The target is a probable thymidylate kinase.

Target sequence: MGTGRLIVFEGPDHVGRSTHAEALRQKLEANGVPVIITGLARSEILGDLIKSGNKDIHDFGPKTRALLYATDLMDQIENIIKPSIDAGFVVIADRYIFTPMIRESLRGVDTDWSMNLYANAPNPDLTILLKSGPRRLLQRVIYSGNVGTLSRFESGMDLGFSTIPTVSFLEYQSKLKDAFDRFAEERGFLSISTSKSKPEVSGKIWDEVFPIVKDLIFNDS

Starting minibinder sequence: MSEDEITVDEEKEVEKTLLEVLENNPEAKELYEELLKTKDPSEQAEIQFKMLRLAMKYDKEVRKKIFKLNRDLQSLTKRARKLFSRVVRKFRRR

Predicted complex (target, then binder):
């Protein structure tokens, strides 16, 4: 039984990350490959706590959030991600260790400290950074009617950029984009702009994923 | 909505296929014996996922039902444990 793959989607909110992760899952399943999609705050330990109406993870301090996300991800790694990869599944992580590290680095958490929390996390076979400019991300928020639901954390207002949420969002997303770009260069992420149509972006993703998973497809015969 | 969730009847079909695979596949029997000895939850999960993959190769209609099982991440481990607890109990009686 051959080993599986870990494919990671990273990127800012509203970039279309979940849409493309789901499209990839459907493509792989159509080829007979078992797929599990993971994401942040989906562990058995922390899922209910983080999703409860009484606690918002974004209300915690940066190091506390970093530890909570690490606990959540390590639980998923031990119970889902690593066992399913070792059993020949493809795991699609809709965000992985990089989002929490990068978000909290903007809030003063040392990245070496954060990386040590994840020292034993499985290395992705491919990490895809979906990219869009801050103005386009804001346009997506406006077009979807979600401006009124921008949290202080999502708009970076906790960092003091502006008292106006949309202005703060643009500044925060610019800082976030720069941090993702530096991490992507350092770690060799595959960067894909989402300025093209959904089919064009999905096609590019498949062109990069297929060589990595082709032995899983043909082994099903 | 119901298309995305595995039903009780669909889960029973996965169970039946796992029992057939255990009857007919030597690799499945080896995994079964290892599952009985293993106490570590992560290692148990790996064996369970390997057996699900063998069931997928055995019956393509069951493959679709296993895909439904995989979509509920928060309950997947508990559902897999319960499913395999039933499979072990029934296979031991054979």
């Amino acid at each position: 039984m051959g080993t599986g793959r870990l494919i990671v989607f990273e990127g800012p909110d509203h970039v279309g990350r979940s849409t493309h992760a789901e499209a990839l899952r459907q493509k792989l399943e159509a080829n007979g490959v078992p797929v599990i999609i993971t994401g942040l705050a989906r562990s058995e330990i922390l899922g209910d706590l983080i999703k409860s109406g009484n606690k918002d993870i974004h209300d915690f301090g940066p190091k506390t959030r970093a530890l909570l996300y690490a606990t959540d991800l390590m639980d998923q790694i031990e119970n889902i991600i690593k066992p399913s990869i070792d059993a020949g599944f493809v795991v699609i992580a809709d965000r992985y260790i990089f989002t929490p590290m990068i978000r909290e680095s903007l809030r003063g958490v040392d990245t070496d400290w954060s990386m040590n929390l994840y020292a034993n996390a499985p290395n992705p076979d491919l990490t895809i950074l979906l990219k869009s400019g801050p103005r386009r991300l804001l346009q997506r928020v406006i077009y979807s009617g979600n401006v009124g639901t921008l949290s202080r954390f999502e708009s970076g207002m906790d960092l003091g950029f502006s008292t106006i949420p949309t202005v703060s969002f643009l500044e925060y997303q610019s800082k976030l984009k720069d941090a993702f770009d530096r991490f992507a260069e350092e770690r060799g992420f595959l960067s894909i702009s989402t300025s093209k149509s959904k089919p064009e972006v999905s096609g590019k993703i498949w062109d990069e994923v297929f060589p990595i998973v082709k032995d899983l497809i043909f082994n099903d015969s | 909505m119901s298309e995305d969730e595995i039903t009780v009847d669909e889960e029973k079909e996965v169970e039946k296929t796992l029992l057939e695979v255990l009857e007919n596949n030597p690799e499945a029997k080896e995994l079964y014996e290892e599952l009985l000895k293993t106490k570590d939850p992560s290692e148990q999960a790996e064996i369970q996922f390997k057996m699900l993959r063998l069931a997928m190769k055995y019956d393509k209609e069951v493959r679709k039902k296993i895909f439904k099982l995989n979509r509920d991440l928060q309950s997947l481990t508990k559902r897999a444990r319960k499913l395999f607890s039933r499979v072990v109990r029934k296979f031991r009686r054979r």

All structures and binding effects described here are computed estimates that await experimental confirmation.

## Step 1: p.Arg71Ile

Binder Arg71, in helix 4, forms a salt bridge with target Glu29 and lies against the like-charged target Arg25. The binder bearing p.Arg71Ile is predicted to engage the target far less tightly than the starting design, which remains the template, the best design so far. No reliable complex emerges, plausibly because isoleucine cannot replace the charge pairing.

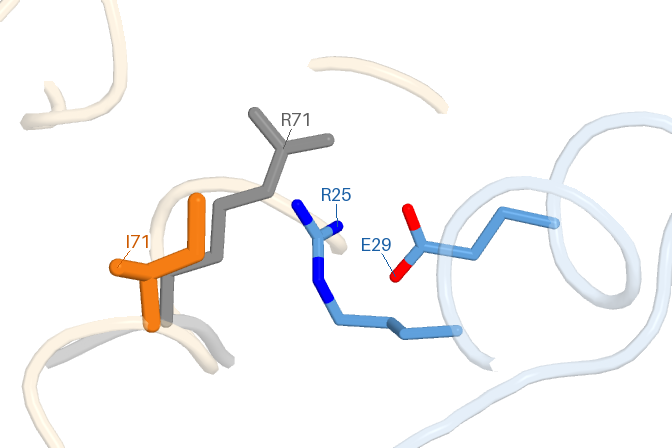
The p.Arg71Ile site, with the old side chain in gray, the new one in orange, and target Arg25 and Glu29 in blue. Here and below, any dashes link polar atoms that lie close in one sampled model; the description keeps to bonds found in a majority of the models.

## Step 2: p.Gln74Tyr

Binder Gln74, in helix 5, only grazes target Ala41, Arg42 and Glu44. Variant p.Gln74Tyr behaves as a compromised binder in the prediction and is set aside. The tyrosine rests on target Gly47 and Asp48 and hydrogen-bonds to Asp48, including its backbone. These added contacts do not explain the loss.

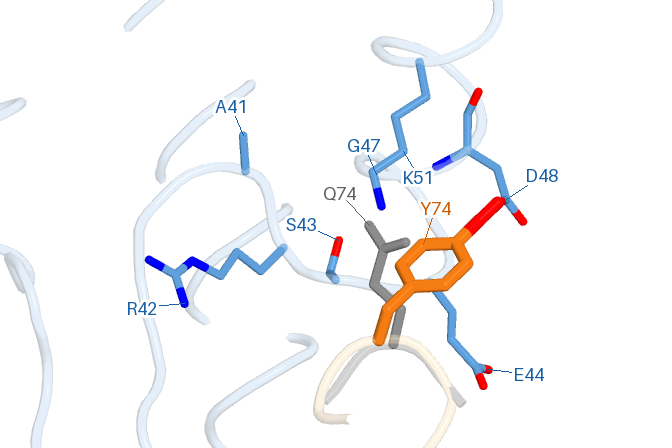
Mutation p.Gln74Tyr beside target Ala41 to Glu44, Gly47, Asp48 and Lys51.

## Step 3: p.Leu73Lys

Binder Leu73, in helix 5, sits against target Thr38, Arg42 and Ile80. The predicted outcome for p.Leu73Lys is essentially no change in affinity, so the template stands. Lysine finds no lasting partner, but binder Asn70 trades contact with target Ile36 for a hydrogen bond to the Val35 backbone. Binder Thr77 also bonds to the backbone of target Asn79, and binder Leu76 meets target Phe89. These adjustments may offset the lost packing.

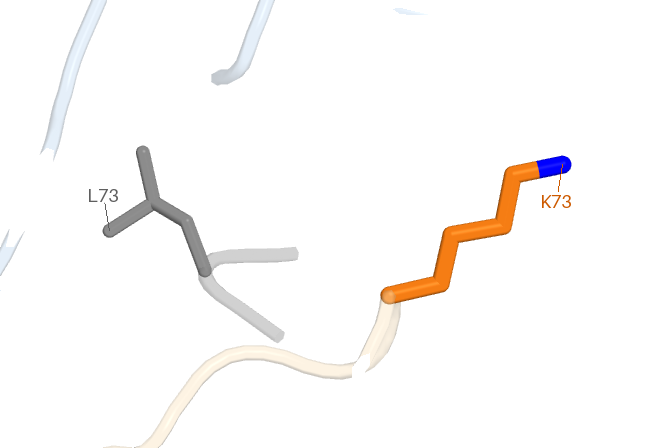
Mutation p.Leu73Lys, with the old binder overlaid on the new pose and no target residue near enough to draw.

## Step 4: p.Glu46Trp

Binder Glu46, in helix 3, touches target Pro83 and Asp86, despite sharing the latter's negative charge. Relative to the template, p.Glu46Trp is predicted to strongly disfavor complex formation and is dropped. The variant cannot be placed on the target with confidence. The rigid indole may be too bulky here, outweighing any relief of charge repulsion.

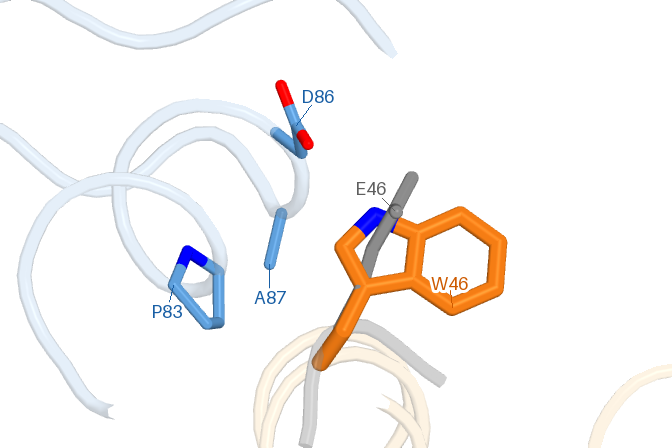
Mutation p.Glu46Trp with target Pro83, Asp86 and Ala87.

## Step 5: p.Phe67Tyr and p.Ala80Arg

Binder Phe67, in helix 4, leans on target Glu29 and Val33, while binder Ala80, in helix 5, has no persistent contact. Judged against the template, p.Phe67Tyr with p.Ala80Arg confers greatly diminished predicted binding, and the pair is not kept. The binding geometry becomes uncertain, and the effects of the added hydroxyl and the long, charged arginine cannot be separated.

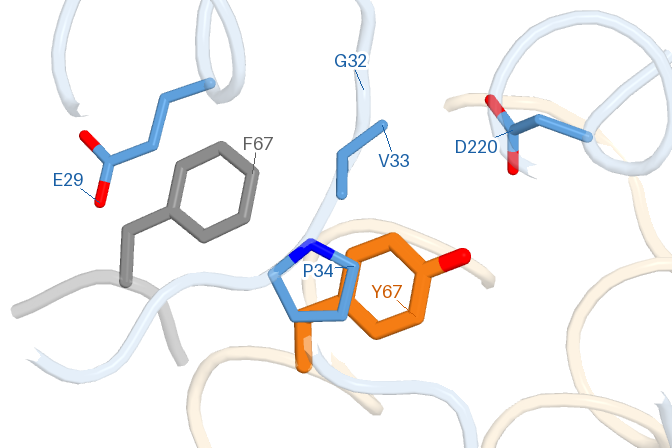
Mutation p.Phe67Tyr, overlaid on the template's pose, near target Glu29, Gly32, Val33, Pro34 and Asp220.

## Step 6: p.Ser42Ala and p.Arg63Phe

Binder Ser42, in helix 3, hydrogen-bonds to the backbone of target Glu78, and binder Arg63, in helix 4, forms a salt bridge with target Asp220. The binder bearing p.Ser42Ala and p.Arg63Phe is expected to engage the target far less tightly than the template, which stays. No dependable arrangement is found. Neither new side chain can make its predecessor's polar interaction, so either or both could be responsible.

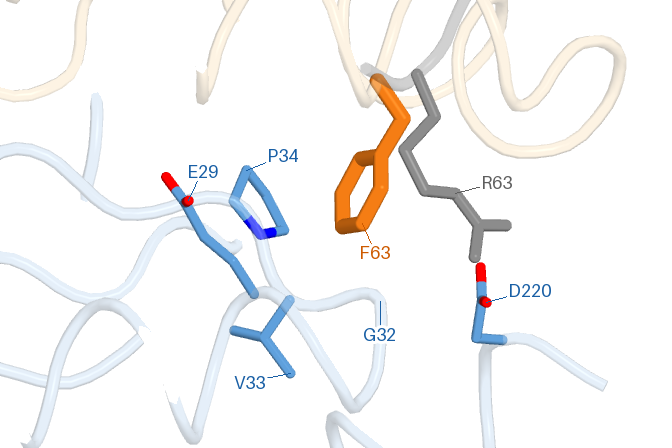
Mutation p.Arg63Phe, overlaid on the template's pose, near target Glu29, Gly32 to Pro34, and Asp220.

## Step 7: p.Phe49Asp and p.Arg63Lys

Binder Phe49, in helix 3, nestles among target Ile36, Pro83, Ser84 and Phe89, while binder Arg63 pairs with target Asp220. The variant combining p.Phe49Asp and p.Arg63Lys is modelled as a severely compromised binder and is discarded. It has no well-defined placement. A carboxylate in a largely hydrophobic patch is probably costly, although the shorter reach of lysine may also contribute.

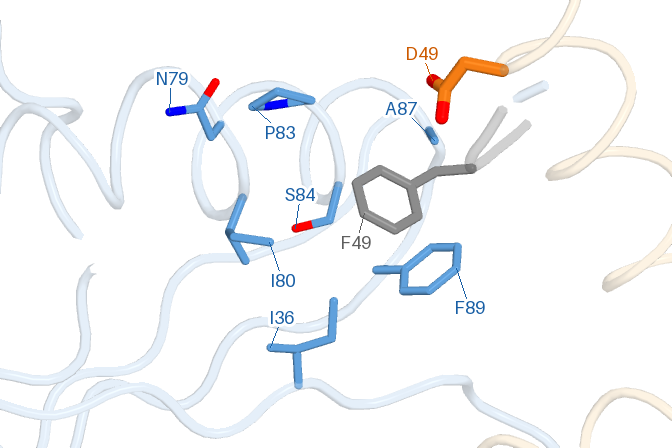
Mutation p.Phe49Asp, overlaid on the template's pose, among target Ile36, Ile80, Pro83, Ser84 and Phe89.

## Step 8: p.Arg53Glu

Binder Arg53, in helix 3, lies along target Met1 and Gly88. The predicted outcome for p.Arg53Glu is a large loss of affinity, and the template keeps arginine. With no trustworthy complex to inspect, one possible reason is that a shorter, acidic side chain suits these mostly nonpolar surroundings poorly.

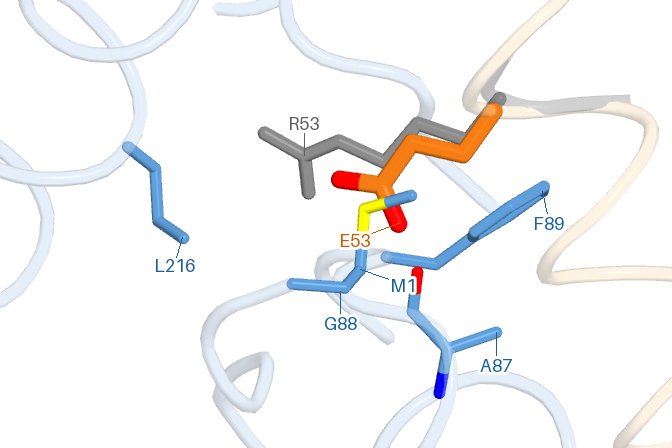
Mutation p.Arg53Glu, overlaid on the template's pose, near target Met1, Ala87, Gly88, Phe89 and Leu216.

## Step 9: p.Arg53Val

Here a small hydrophobic residue replaces the same binder arginine next to target Met1 and Gly88. Relative to the template, p.Arg53Val seems in the computation to disfavor complex formation, and it is not adopted. Valine touches target Phe89 instead, and binder Lys78 loses contact with target Glu44. Nonpolar character alone appears insufficient, and the position may also need reach.

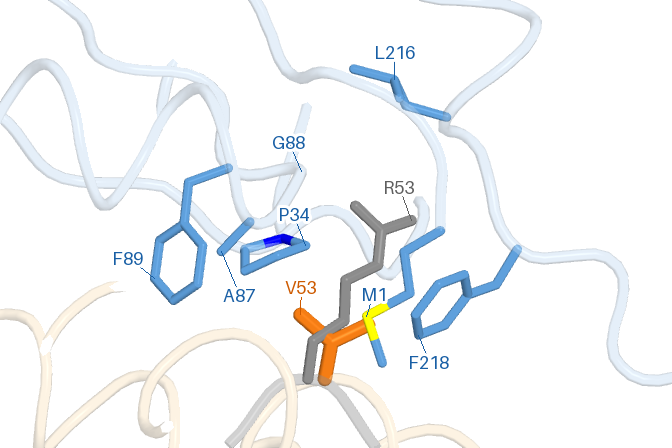
Mutation p.Arg53Val with target Met1, Pro34, Gly88, Phe89 and Phe218.

## Step 10: p.Leu76Ala

Binder Leu76, in helix 5, makes a hydrophobic contact with target Ile36. Judged against the template, p.Leu76Ala confers diminished predicted binding, so leucine stays. Alanine holds no stable contact, and binder Phe49, Asn70 and Lys78 part from target Ser84, Ile36 and Glu44, respectively. A new hydrogen bond from binder Arg53 to the backbone of target Leu216 apparently cannot compensate. Leucine's bulk may help seat the surrounding interface.

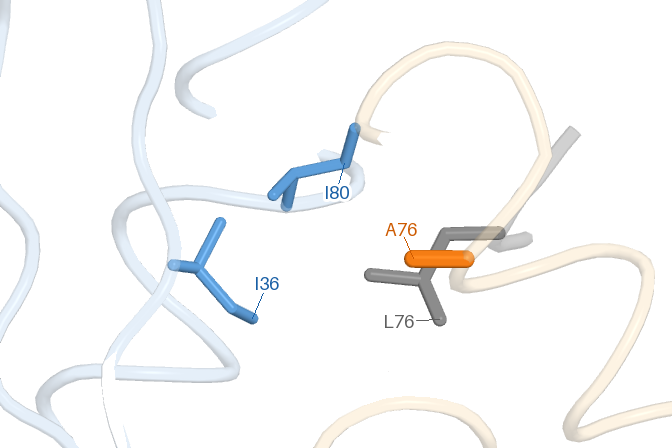
Mutation p.Leu76Ala beside target Ile36 and Ile80.

## Step 11: p.Leu73Val

This mutation shortens binder Leu73, which touches target Thr38, Arg42 and Ile80. The binder bearing p.Leu73Val is predicted to engage the target far more tightly than the template does, and it becomes the new template. Valine contacts target Ile36, Arg42 and Ile80. Next to it, binder Gln74 now rests on target Arg42 and hydrogen-bonds to target Asp48 and Lys51. The compact side chain probably lets helix 5 settle more snugly while preserving hydrophobic contact.

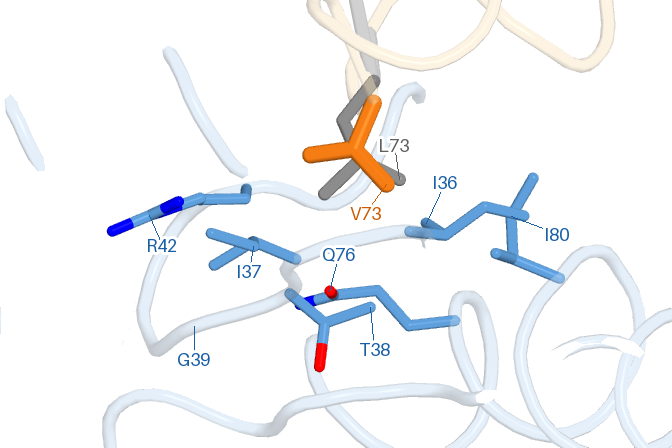
Mutation p.Leu73Val among target Ile36, Thr38, Arg42 and Ile80.

## Step 12: p.Glu46Phe and p.Met56His

In binder helix 3, Glu46 touches target Pro83 and Asp86, and Met56 touches target Pro34. The variant with p.Glu46Phe and p.Met56His is computed to be a badly compromised binder, leaving the template unchanged. Phenylalanine adds target Ala87 to the old contacts, while histidine meets target Gly32 and Pro34 and hydrogen-bonds to target Glu29. Binder Phe67 shifts from target Glu29 and Gly32 to Arg25 and Ile37, and binder Arg63 also leaves Gly32. This disturbance of helix 4 may be the cost, but it cannot be assigned to either mutation.

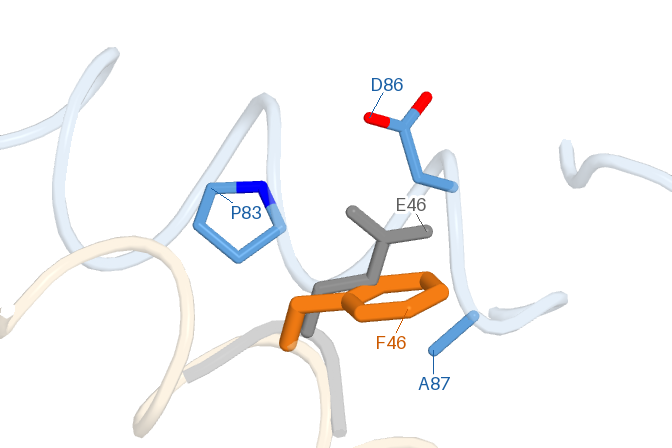
Mutation p.Glu46Phe with target Pro83, Asp86 and Ala87.

## Step 13: p.Glu46Lys and p.Val73Leu

Binder Glu46 lies against target Pro83 and Asp86, and binder Val73 against target Ile36, Arg42 and Ile80. Relative to the template, p.Glu46Lys with p.Val73Leu is predicted to leave complex formation about unaffected, and neither is carried forward. Lysine keeps both contacts without the like-charge pairing, and leucine returns to its original partners. Since leucine alone ranks far below valine, lysine may be compensating through a better charge match with target Asp86, though it is not tested alone.

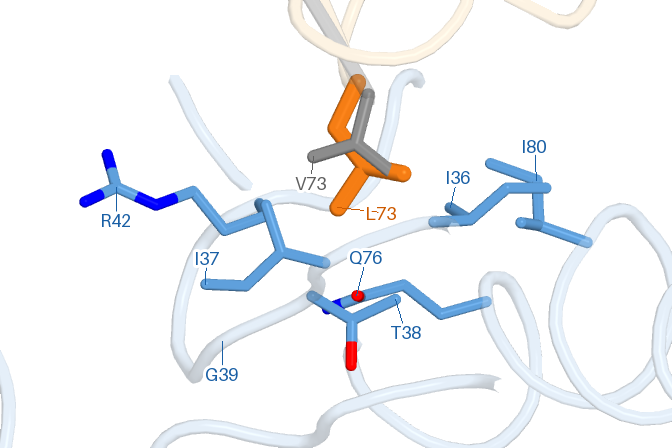
Mutation p.Val73Leu among target Ile36, Thr38, Arg42 and Ile80.

## Step 14: p.Lys57Arg

Binder Lys57, in helix 3, has no sustained contact with the target. Judged against the template, p.Lys57Arg confers no appreciable change in predicted binding, and lysine is retained. Arginine likewise finds no regular partner, as might be expected of a charge-preserving swap at the edge of the interface.

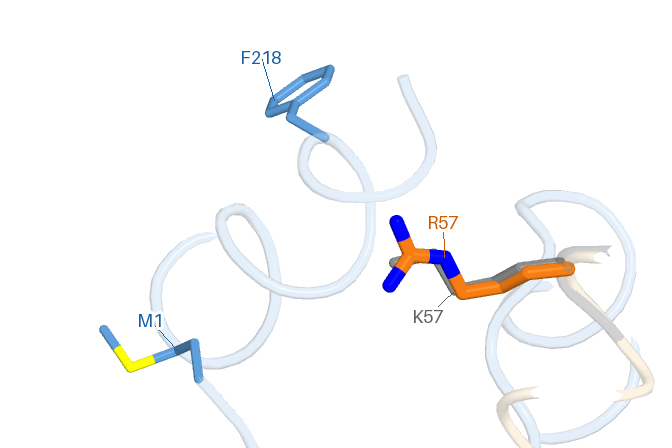
Mutation p.Lys57Arg near target Met1 and Phe218.

## Step 15: p.Phe49Trp

In the current template, binder Phe49 is surrounded by target Ile36, Ile80, Pro83, Ser84 and Phe89. The binder bearing p.Phe49Trp is predicted to engage the target far less tightly, so the template holds. No convincing bound structure results. The pocket probably fits a phenyl ring too closely to accept the larger indole.

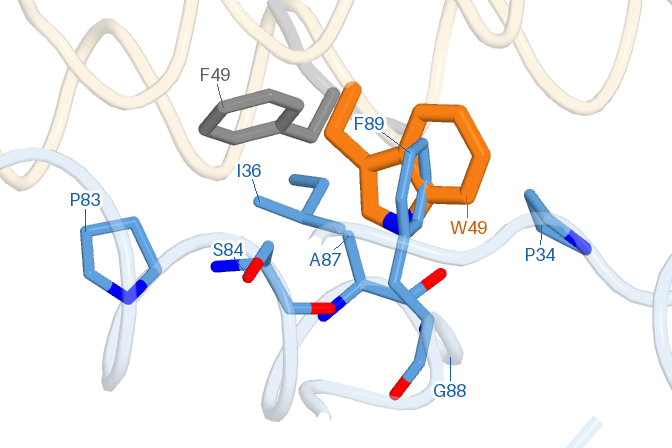
Mutation p.Phe49Trp, overlaid on the template's pose, among target Pro34, Ile36, Pro83, Ser84 and Phe89.

## Step 16: p.Arg63Gln

Binder Arg63 rests against target Gly32 in this template. Variant p.Arg63Gln behaves as a much poorer binder in the prediction and is dropped. Glutamine only brushes Gly32, binder Phe49 loses target Ile80, and binder Val73 and Gln74 lose target Arg42, although binder Thr77 gains a hydrogen bond to the backbone of target Asn79. Arginine's length and charge, which reach target Asp220 in the starting design, may help orient the whole binder.

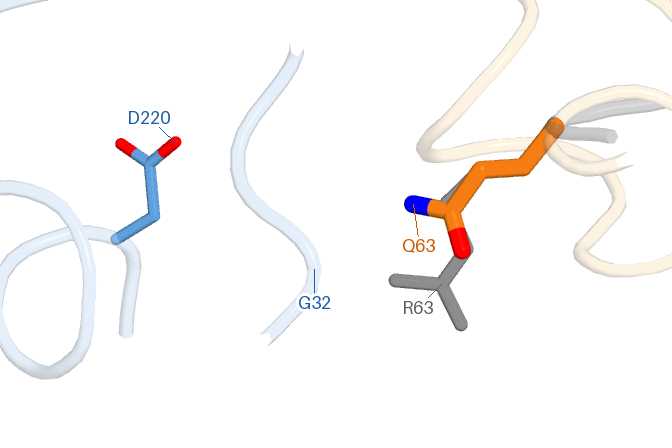
Mutation p.Arg63Gln with target Gly32 and Asp220.

## Step 17: p.Arg53Tyr and p.Phe67Tyr

Binder Arg53 now touches target Gly88, and binder Phe67 lies across target Glu29, Gly32, Val33 and Pro34. The predicted outcome for p.Arg53Tyr with p.Phe67Tyr is a gain of affinity over the template, and both are kept. Binder Tyr53 fits against target Met1, Pro34, Phe89 and Phe218. Binder Tyr67 contacts target Glu29, Val33 and Val35 and hydrogen-bonds to the Val33 backbone. Binder Met56 and Arg63 also reach target Phe218, while binder Val73 and Leu76 release target Ile36. Broader aromatic packing and the new hydrogen bond may both help, but neither mutation is isolated.

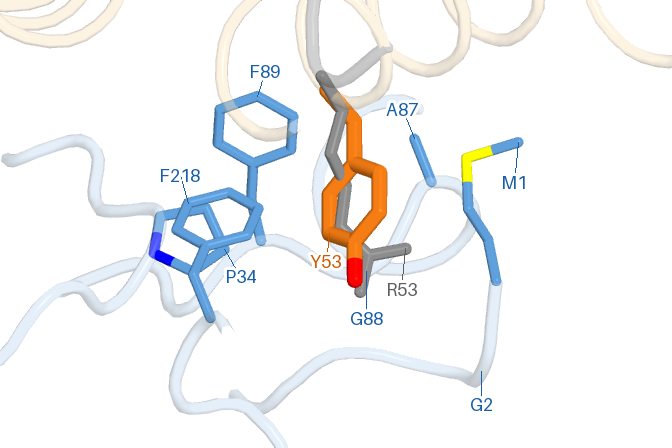
Mutation p.Arg53Tyr among target Met1, Pro34, Gly88, Phe89 and Phe218.

## What the predictions favor

The best design overall carries p.Arg53Tyr, p.Phe67Tyr and p.Leu73Val. Its predicted binding is far better than that of the starting design, and its interface is modelled with confidence.

Final sequence: MSEDEITVDEEKEVEKTLLEVLENNPEAKELYEELLKTKDPSEQAEIQFKMLYLAMKYDKEVRKKIYKLNRDVQSLTKRARKLFSRVVRKFRRR

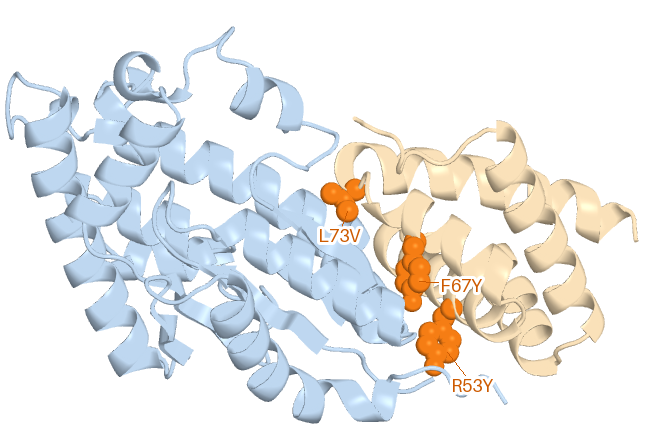
The final complex, with the target in pale blue, the binder in pale orange and the side chains that differ from the start as orange spheres.

The predictions favor a closely fitted hydrophobic center. Binder position 49 suits phenylalanine, enclosed by target Ile36, Ile80, Pro83, Ser84 and Phe89. Position 73 does best with compact valine, and position 76 prefers leucine to alanine. Tyrosines at binder positions 53 and 67 are favored as a pair, one covering the nonpolar patch around target Phe89 and Phe218, the other bonding to the target backbone.

Around that center, the predictions favor keeping the polar contacts: binder Arg71 with target Glu29, binder Arg63 with target Asp220, and binder Gln74 with target Asp48 and Lys51. The evidence for binder Ser42 is less direct, since it changes only alongside another residue. Binder position 57 accepts lysine or arginine, and lysine at 46 merits a test with Val73 retained.

The binder changes to avoid are tryptophan at 46 or 49, tyrosine at 74, a short or acidic residue at 53, and loss of the arginine at 63 or 71. Phenylalanine at 46 and aspartate at 49 are also suspect, though each appears only in a pair. Extra contacts alone are a poor guide to predicted affinity on this surface, where side-chain size and fit appear to matter more.